# Mutating a minibinder against a CBS domain-containing protein

The target is a CBS domain-containing protein from Bacillota.

Target sequence: MNIAFFLTPKSELVTLEQHITIRQAMEIMEYHRYTSVSVIDKKGRYIDALSEGDILWHLKHKEGLIFKHTEKESIDTIKRYRPTLSVSINSDIESLIELSVTQSFIPVVDDQNVFIGIIKRSDIIHYCIDKLEIKETGERIA

Starting minibinder: MRYPAFGPDDDAFFDVDPDDLSAIARLLLPLFRAMNGGGNSEDVRRRRRYARRLLRRLLQRRRRRA

Predicted complex (target, then binder):
Amino acid sequence: MNIAFFLTPKSELVTLEQHITIRQAMEIMEYHRYTSVSVIDKKGRYIDALSEGDILWHLKHKEGLIFKHTEKESIDTIKRYRPTLSVSINSDIESLIELSVTQSFIPVVDDQNVFIGIIKRSDIIHYCIDKLEIKETGERIA
Amino acid sequence: MRYPAFGPDDDAFFDVDPDDLSAIARLLLPLFRAMNGGGNSEDVRRRRRYARRLLRRLLQRRRRRA
């Protein structure tokens, strides 16, 4: 099974570049309504994801919820509770199902770790429900 | 918002609790392996029945909230 079938390509996504300020990240995420976003380097290689929760807890731990320092502080300083793992474009569907247990989306990279897009957990689940014949005959999933 | 973008393909599963999506995925992995790895038909039927029950409960909760 070619996982490219599930791919939301990079051209349809907003990404953050490594080293931008926390303020810039917050503005981009707010404008586009992203709750989580992939971070890439100058060469387009995947670094990790950044979520609203990651930012929230970072600000809480610094000095409460104080936003004035976000204009100078880089997103590089934000710790994640857990890294958002990527898969190779050459990976199989089993790898996607495994990651779907813990990740709502799965970044996809090439052999050079260049970010090429994401795969949504919901798309994997829908595929599996249909493919594995989990729903009963005549049952509608709205 | 939904992850990672407001895509045009938002579907009913975006209204499902993330913990419920994780639970569904946790059931699908061994079922997938049993069907594609030569698992016996009784094990496949058992796992499929359990997944159906969980899916049915999740759809009922979603309808009540909608």

Nothing here rests on binding measurements: every structure and every outcome is a prediction.

## Trial 1: Tyr3 to Arg, Met35 to Val

Changing the binder's Tyr3 to Arg and Met35 to Val gives a design that ranks far better. The starting design has no reliable placement on the target. Now Arg3, in the N-terminal loop, forms a salt bridge with the target's Glu52, and Val35, in helix 1, rests against the target's Leu132. Charge pairing and a compact hydrophobic contact could both help, though their shares cannot be separated. This becomes the working design.

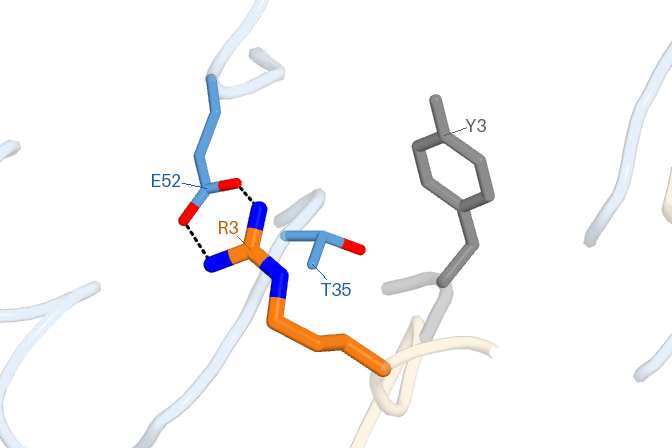
Tyr3 to Arg near the target's Thr35 and Glu52, with the old side chain gray, the new one orange and target residues blue. The close-ups each come from a single predicted structure, whose polar contacts are dashed; the description keeps to bonds found in a majority of the models.

## Trial 2: Leu21 to Gln, Leu29 to Met

Leu21 to Gln with Leu29 to Met, both in helix 1, is predicted to impair binding. The pose shifts: Gln21 leaves the target's Arg121 and Ile125 for Thr102, and Met29 only grazes the target's Ile97, where leucine lay against Ile97 and Glu98. New contacts elsewhere apparently fail to replace the leucines' hydrophobic packing. Neither mutation is kept.

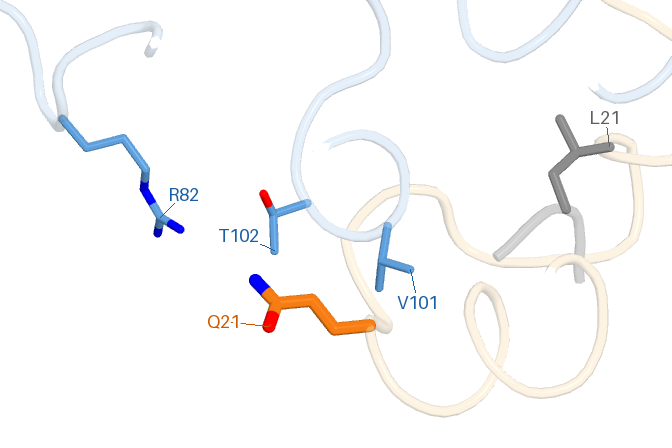
Leu21 to Gln with the target's Arg82, Val101 and Thr102.

## Trial 3: Arg48 to Pro, Arg52 to Glu

Arg48 to Pro and Arg52 to Glu, in helix 2, rank far worse together, and the binder can no longer be placed reliably. In the working design, Arg48 hydrogen-bonds to the target's backbone at Leu132, and Arg52 at Glu133 and Ile134. Neither new side chain can donate such bonds, and proline may also disrupt the helix. The arginines stay.

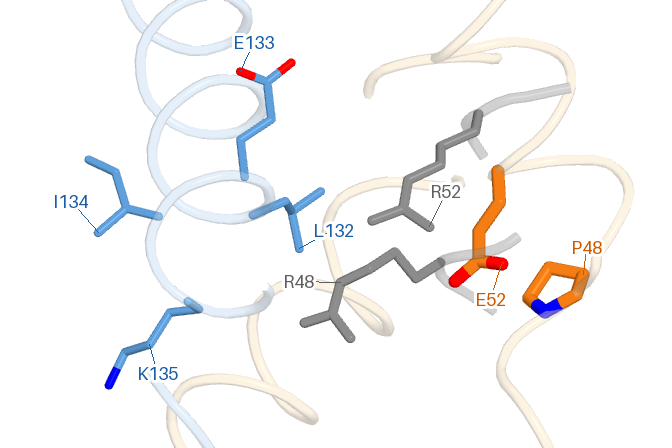
Arg48 to Pro and Arg52 to Glu beside the target's Leu132, Glu133 and Ile134.

## Trial 4: Phe13 to His, Arg33 to Asp

Phe13 to His plus Arg33 to Asp is predicted to be highly deleterious, leaving the pose uncertain. The loop's Phe13 contacts the target's Ser122, while Arg33 in helix 1 forms salt bridges with the target's Glu94 and Glu98. Aspartate would probably repel those glutamates, and the more polar histidine may add to the loss. Both are discarded.

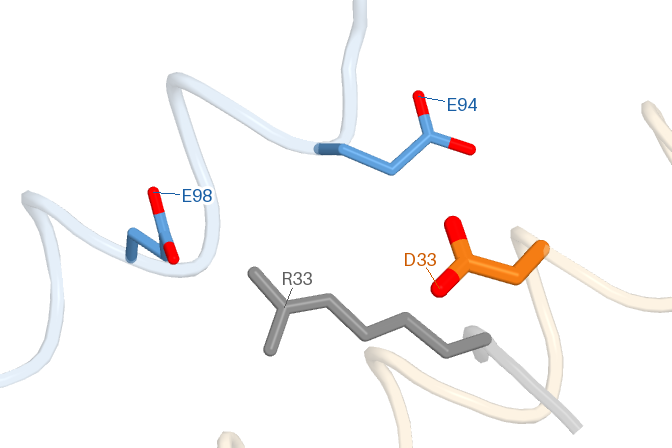
Arg33 to Asp with the target's Glu94 and Glu98.

## Trial 5: Leu21 to Trp, Leu31 to Asn, Leu59 to Asp

With Leu21 to Trp, Leu31 to Asn and Leu59 to Asp, predicted affinity is much lower and no dependable pose remains. In helix 1, Leu21 meets the target's Arg121 and Ile125, and Leu31 its Leu132 and Ile134. Leu59 in helix 2 brushes the target's Ile141. Tryptophan may be too bulky, and the polar replacements suit hydrophobic partners poorly. The leucines are retained.

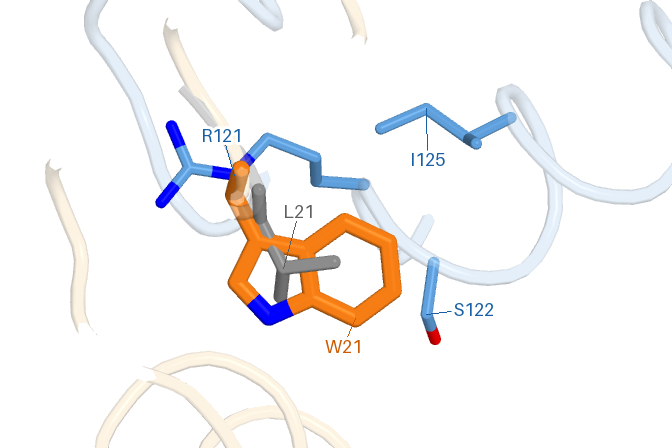
Leu21 to Trp near the target's Arg121, Ser122 and Ile125.

## Trial 6: Ile24 to Leu, Arg48 to Lys, Ala51 to Glu

Combining Ile24 to Leu, Arg48 to Lys and Ala51 to Glu is predicted to be very damaging, and the placement becomes unreliable. Ile24 in helix 1 lies against the target's Ile125, and Ala51 in helix 2 against its Ile134. Glutamate would bring charge to a hydrophobic contact, while lysine may not reproduce Arg48's bond to the target's backbone. None of these is adopted.

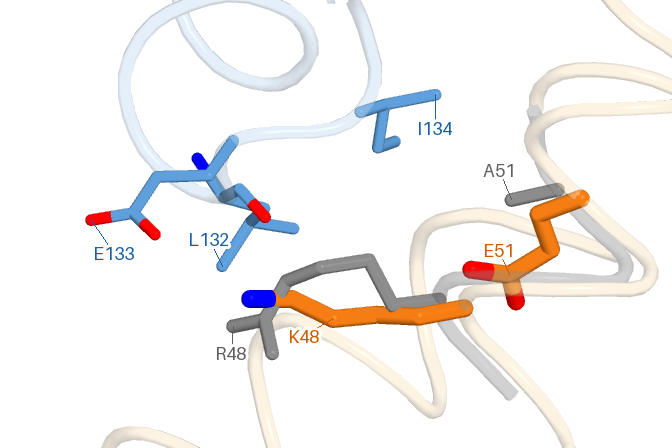
Arg48 to Lys and Ala51 to Glu with the target's Leu132, Glu133 and Ile134.

## Trial 7: Asp10 to Glu, Arg62 to Met

Asp10 to Glu with Arg62 to Met ranks far worse, with no trustworthy pose. The loop's Asp10 only skims the target's Lys120, and Arg62 in helix 2 has no lasting target contact, so the contacts do not explain the result. The pair is dropped.

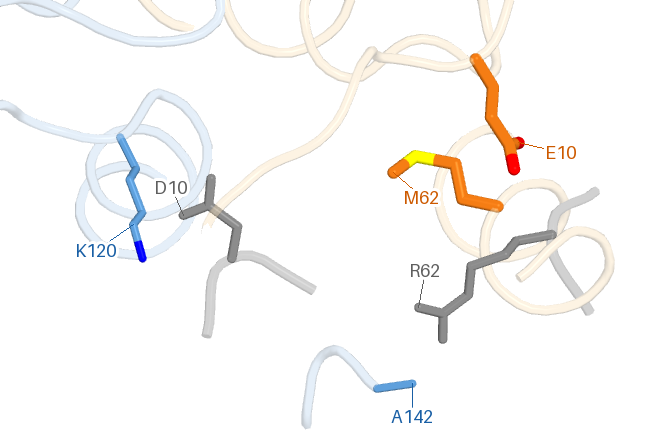
Asp10 to Glu and Arg62 to Met, shown with the target's Lys120 and Ala142.

## Trial 8: Leu28 to Phe, Arg62 to Met

Pairing Leu28 to Phe with Arg62 to Met is predicted to impair binding severely and leaves the placement unresolved. Leu28 in helix 1 sits against the target's Ile125 and Cys128, where a rigid ring might not fit. However, Met62 was also in the previous variant, so phenylalanine cannot be singled out. The working design stands.

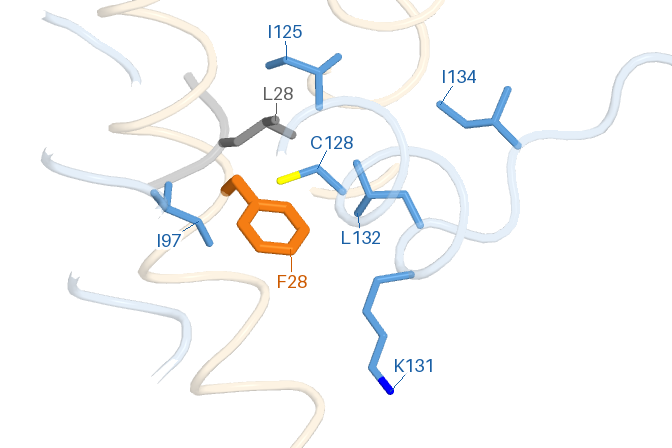
Leu28 to Phe among the target's Ile97, Ile125, Cys128 and Leu132.

## Trial 9: Asp10 to Phe, Leu29 to Phe, Arg48 to His

Predicted affinity is far lower with Asp10 to Phe, Leu29 to Phe and Arg48 to His, and the pose is again doubtful. Phe29 may crowd the target's Ile97 and Glu98, and His48 may be too short to reach the backbone of its Leu132. Phe10 also removes a negative charge near the target's Lys120. All are set aside.

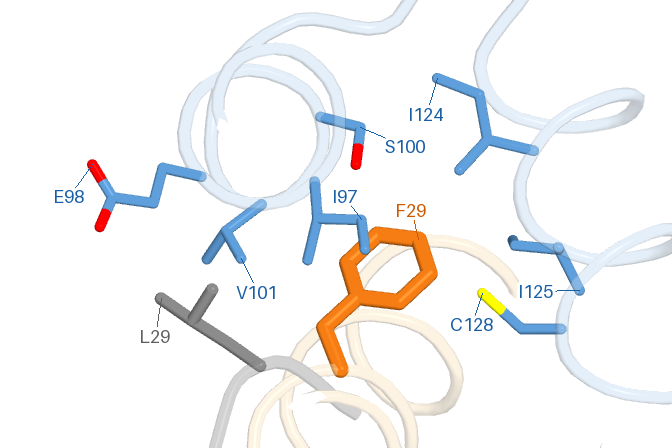
Leu29 to Phe near the target's Ile97, Glu98 and Val101.

## Trial 10: Ala5 to Asp, Val35 to Ile

The variant with Ala5 to Asp and Val35 to Ile ranks worse. Loop position 5 stays in light contact, moving from the target's Tyr34 and Thr35 to Thr35 and Ser36. Ile35 still meets the target's Leu132. The cost may arise elsewhere, since the binder's Leu31 and Arg52 lose interactions with the target's Ile134, and Phe14 with its Ile141. Neither mutation carries forward.

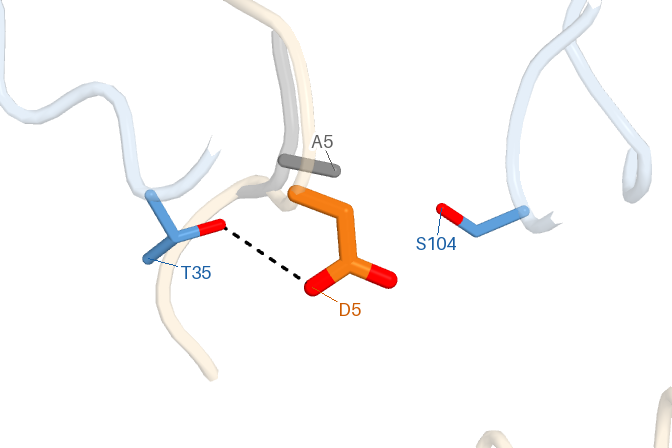
Ala5 to Asp beside the target's Thr35 and Ser104.

## Trial 11: Pro4 to His, Phe32 to Trp

Pro4 to His together with Phe32 to Trp is predicted to improve binding. Phe32 in helix 1 touched the target's Ile93, Glu94, Ile97 and Leu132. Tryptophan gives up Glu94 but extends to Tyr127, Cys128 and Lys131. In the loop, His4 loses proline's faint contact with the target's Arg33.

The larger ring filling a mostly hydrophobic site is a plausible cause, though it is not tested alone. Although Leu31 and Arg52 lose interactions with the target's Ile134, both mutations join the working design.

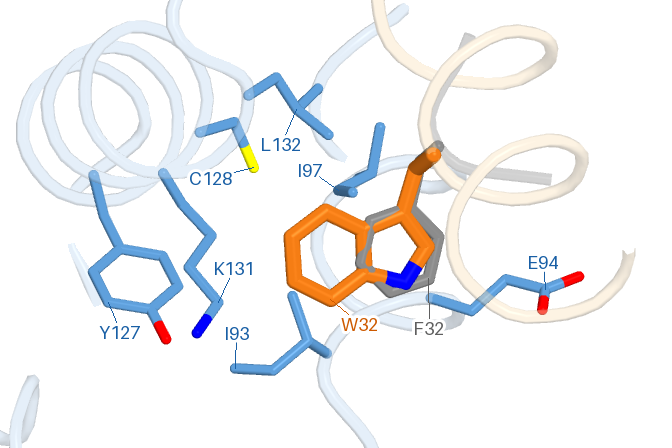
Phe32 to Trp among the target's Ile93, Ile97, Tyr127, Cys128, Lys131 and Leu132.

## Trial 12: Phe14 to Ala, Val16 to Phe, Ala51 to Val

Phe14 to Ala, Val16 to Phe and Ala51 to Val are predicted to be advantageous as a set. In the loop, Ala14 gives up contacts with the target's Ser122, His126 and Ile141, but the neighbouring Phe13 picks up Ser122. Position 16 has no stable target contact before or after, and Phe6 loses the target's Tyr34.

Val51 offers the target's Ile134 more hydrophobic surface than alanine, and Leu31 and Arg52 regain their interactions with that residue. This tighter fit may outweigh the losses. All three mutations enter the working design.

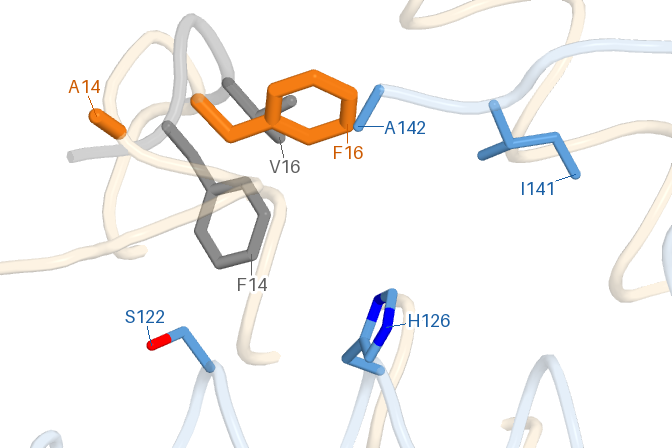
Phe14 to Ala and Val16 to Phe with the target's Ser122, His126 and Ile141.

## Trial 13: Leu21 to Gln, Leu28 to Trp, Arg52 to His

Leu21 to Gln, Leu28 to Trp and Arg52 to His rank far worse, and no reliable pose emerges. The leucines both contact the target's Ile125, for which glutamine may be too polar and tryptophan too large. Histidine probably cannot match Arg52's hydrogen bonds to the target's backbone at Glu133 and Ile134. The set is rejected.

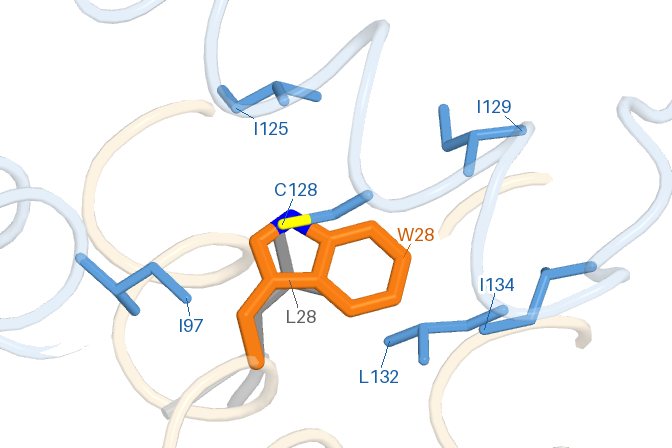
Leu28 to Trp near the target's Ile125, Cys128 and Leu132.

## Trial 14: Pro8 to Gly, Leu55 to Ile

Pro8 to Gly with Leu55 to Ile is predicted to be neutral. In helix 2, Ile55 keeps leucine's contact with the target's Ile129 and adds Ile141. The loop loses its backbone hydrogen bond from position 8 to the target's Lys120, and the binder's Arg33 loses its salt bridge with the target's Glu98. Gains and losses may cancel, and the working design is unchanged.

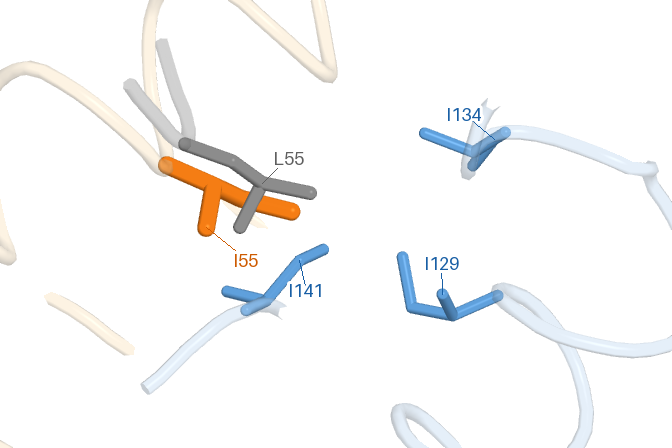
Leu55 to Ile with the target's Ile129, Ile134 and Ile141.

## Trial 15: Phe6 to Ile, Ser22 to Phe

Phe6 to Ile and Ser22 to Phe together are predicted to be strongly deleterious. The loop's Phe6 covers the target's Ser36, Ser104, Phe105 and Ile118, whereas isoleucine reaches only Ser36 and Phe105. In helix 1, Phe22 still touches the target's Val101 but cannot make serine's hydrogen bond to its backbone. Ala25 and Trp32 also lose contacts. Either mutation could be responsible, and neither is kept.

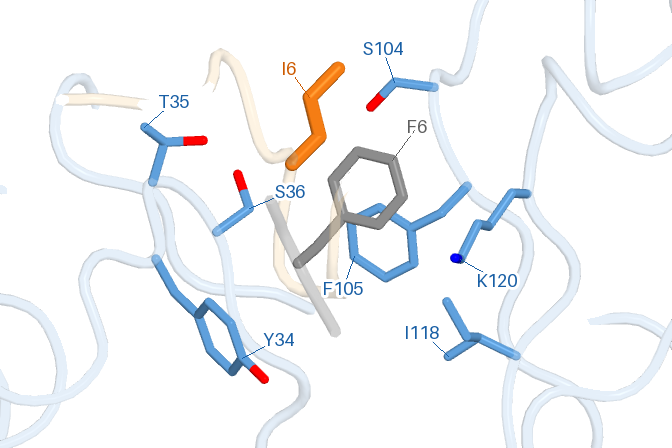
Phe6 to Ile among the target's Ser36, Ser104, Phe105 and Ile118.

## Trial 16: Ala12 to Leu, Arg56 to Thr

Ala12 to Leu plus Arg56 to Thr is predicted to be tolerated, with no clear gain. Loop position 12 only brushes the target's His126 either way. Thr56 in helix 2 gives up a salt bridge with the target's Glu136, and Arg52 loses its bond to the backbone of the target's Glu133, suggesting that these links are not essential. The working design remains.

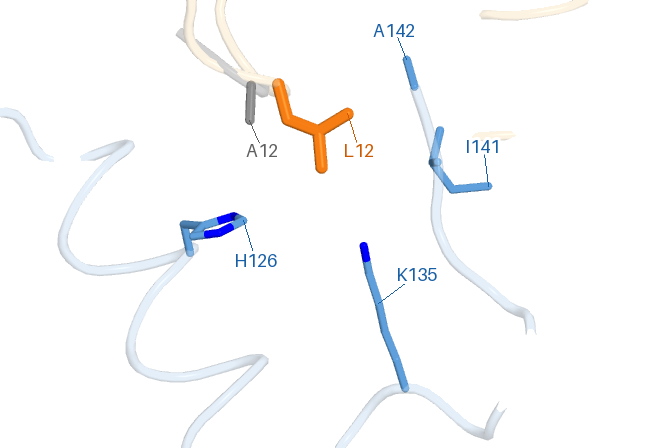
Ala12 to Leu near the target's His126 and Ala142.

## Trial 17: Arg2 to Pro, Phe6 to Tyr

Predicted affinity hardly moves with the loop mutations Arg2 to Pro and Phe6 to Tyr. Pro2 grazes the target's Arg33, where arginine had no lasting contact. Tyr6 keeps the target's Phe105 and Ile118, trades Ser36 and Ser104 for Leu13, Tyr34, Val37 and Ser38, and hydrogen-bonds to the backbone at Val14 and Ser38. Those bonds may merely repay the cost of burying a hydroxyl. The pair is not adopted.

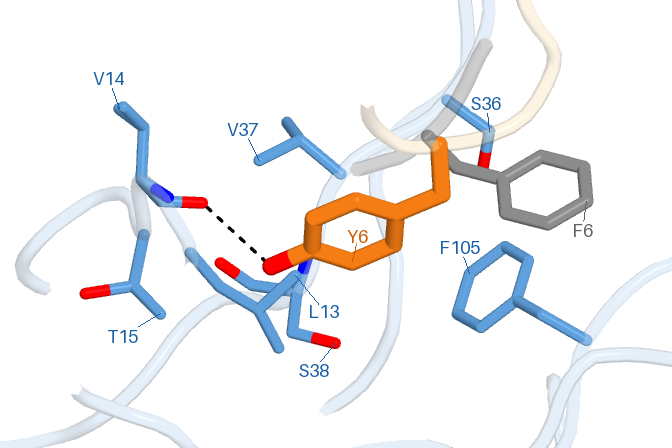
Phe6 to Tyr with the target's Leu13, Val14, Ser38 and Phe105.

## Trial 18: Arg3 to Lys, Asp11 to Glu, Pro18 to Thr

Arg3 to Lys, Asp11 to Glu and Pro18 to Thr rank about level with the working design. By now Arg3 only skims the target's Arg33 and Thr35, as does lysine. In the loop, Glu11 loses aspartate's hydrogen bond to the target's Ser122, while Thr18 in helix 1 turns a light touch on the target's Arg121 into a hydrogen bond. This may be an even trade, although Arg26 and Arg56 also lose contacts. None is carried forward.

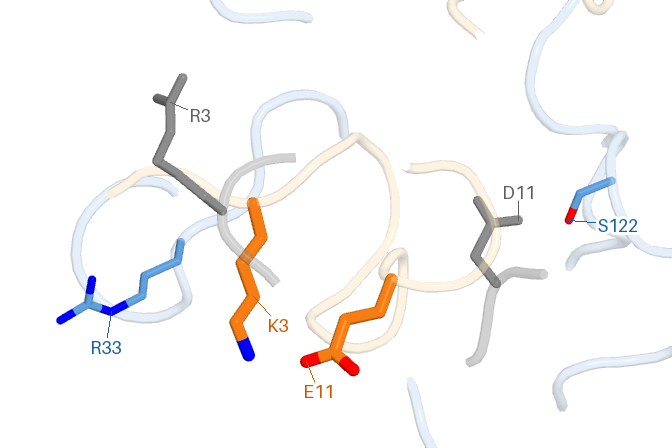
Arg3 to Lys and Asp11 to Glu with the target's Arg33 and Ser122.

## The final design

The best design is the one from trial 12, carrying Arg3, His4, Ala14, Phe16, Trp32, Val35 and Val51. It ranks far better than the start, and its interface is predicted with confidence.

Final sequence: MRRHAFGPDDDAFADFDPDDLSAIARLLLPLWRAVNGGGNSEDVRRRRRYVRRLLRRLLQRRRRRA

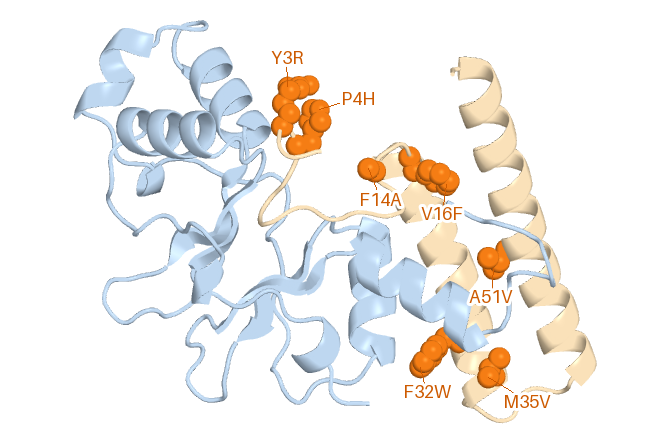
The final complex, with the target pale blue, the binder pale orange and side chains that differ from the start as orange spheres.

## What this target wants from a binder

The predictions favor a hydrophobic face on helix 1, laid against the target's helices around Ile97, Ile125 and Leu132. The binder's positions 21, 24, 28, 29, 31 and 35 suit aliphatic side chains, while position 32 has room for tryptophan. Ser22 bonds to the target's backbone at Val101, and Arg33 complements its Glu94 and Glu98.

On helix 2, they favor valine at 51 against the target's Ile134, leucine or isoleucine at 55, and arginines at 48 and 52 to bind the target's backbone from Leu132 to Ile134. In the loop, they favor phenylalanine or tyrosine at 6 beside the target's Phe105 and Ile118, and phenylalanine at 13 against its Ile125, His126 and Ile129.

The modelled results argue against polar or aromatic replacements for the helix 1 leucines, acidic residues at 33, 51 or 52, and loss of Arg48. Because every trial combines mutations, these preferences for individual positions remain inferences.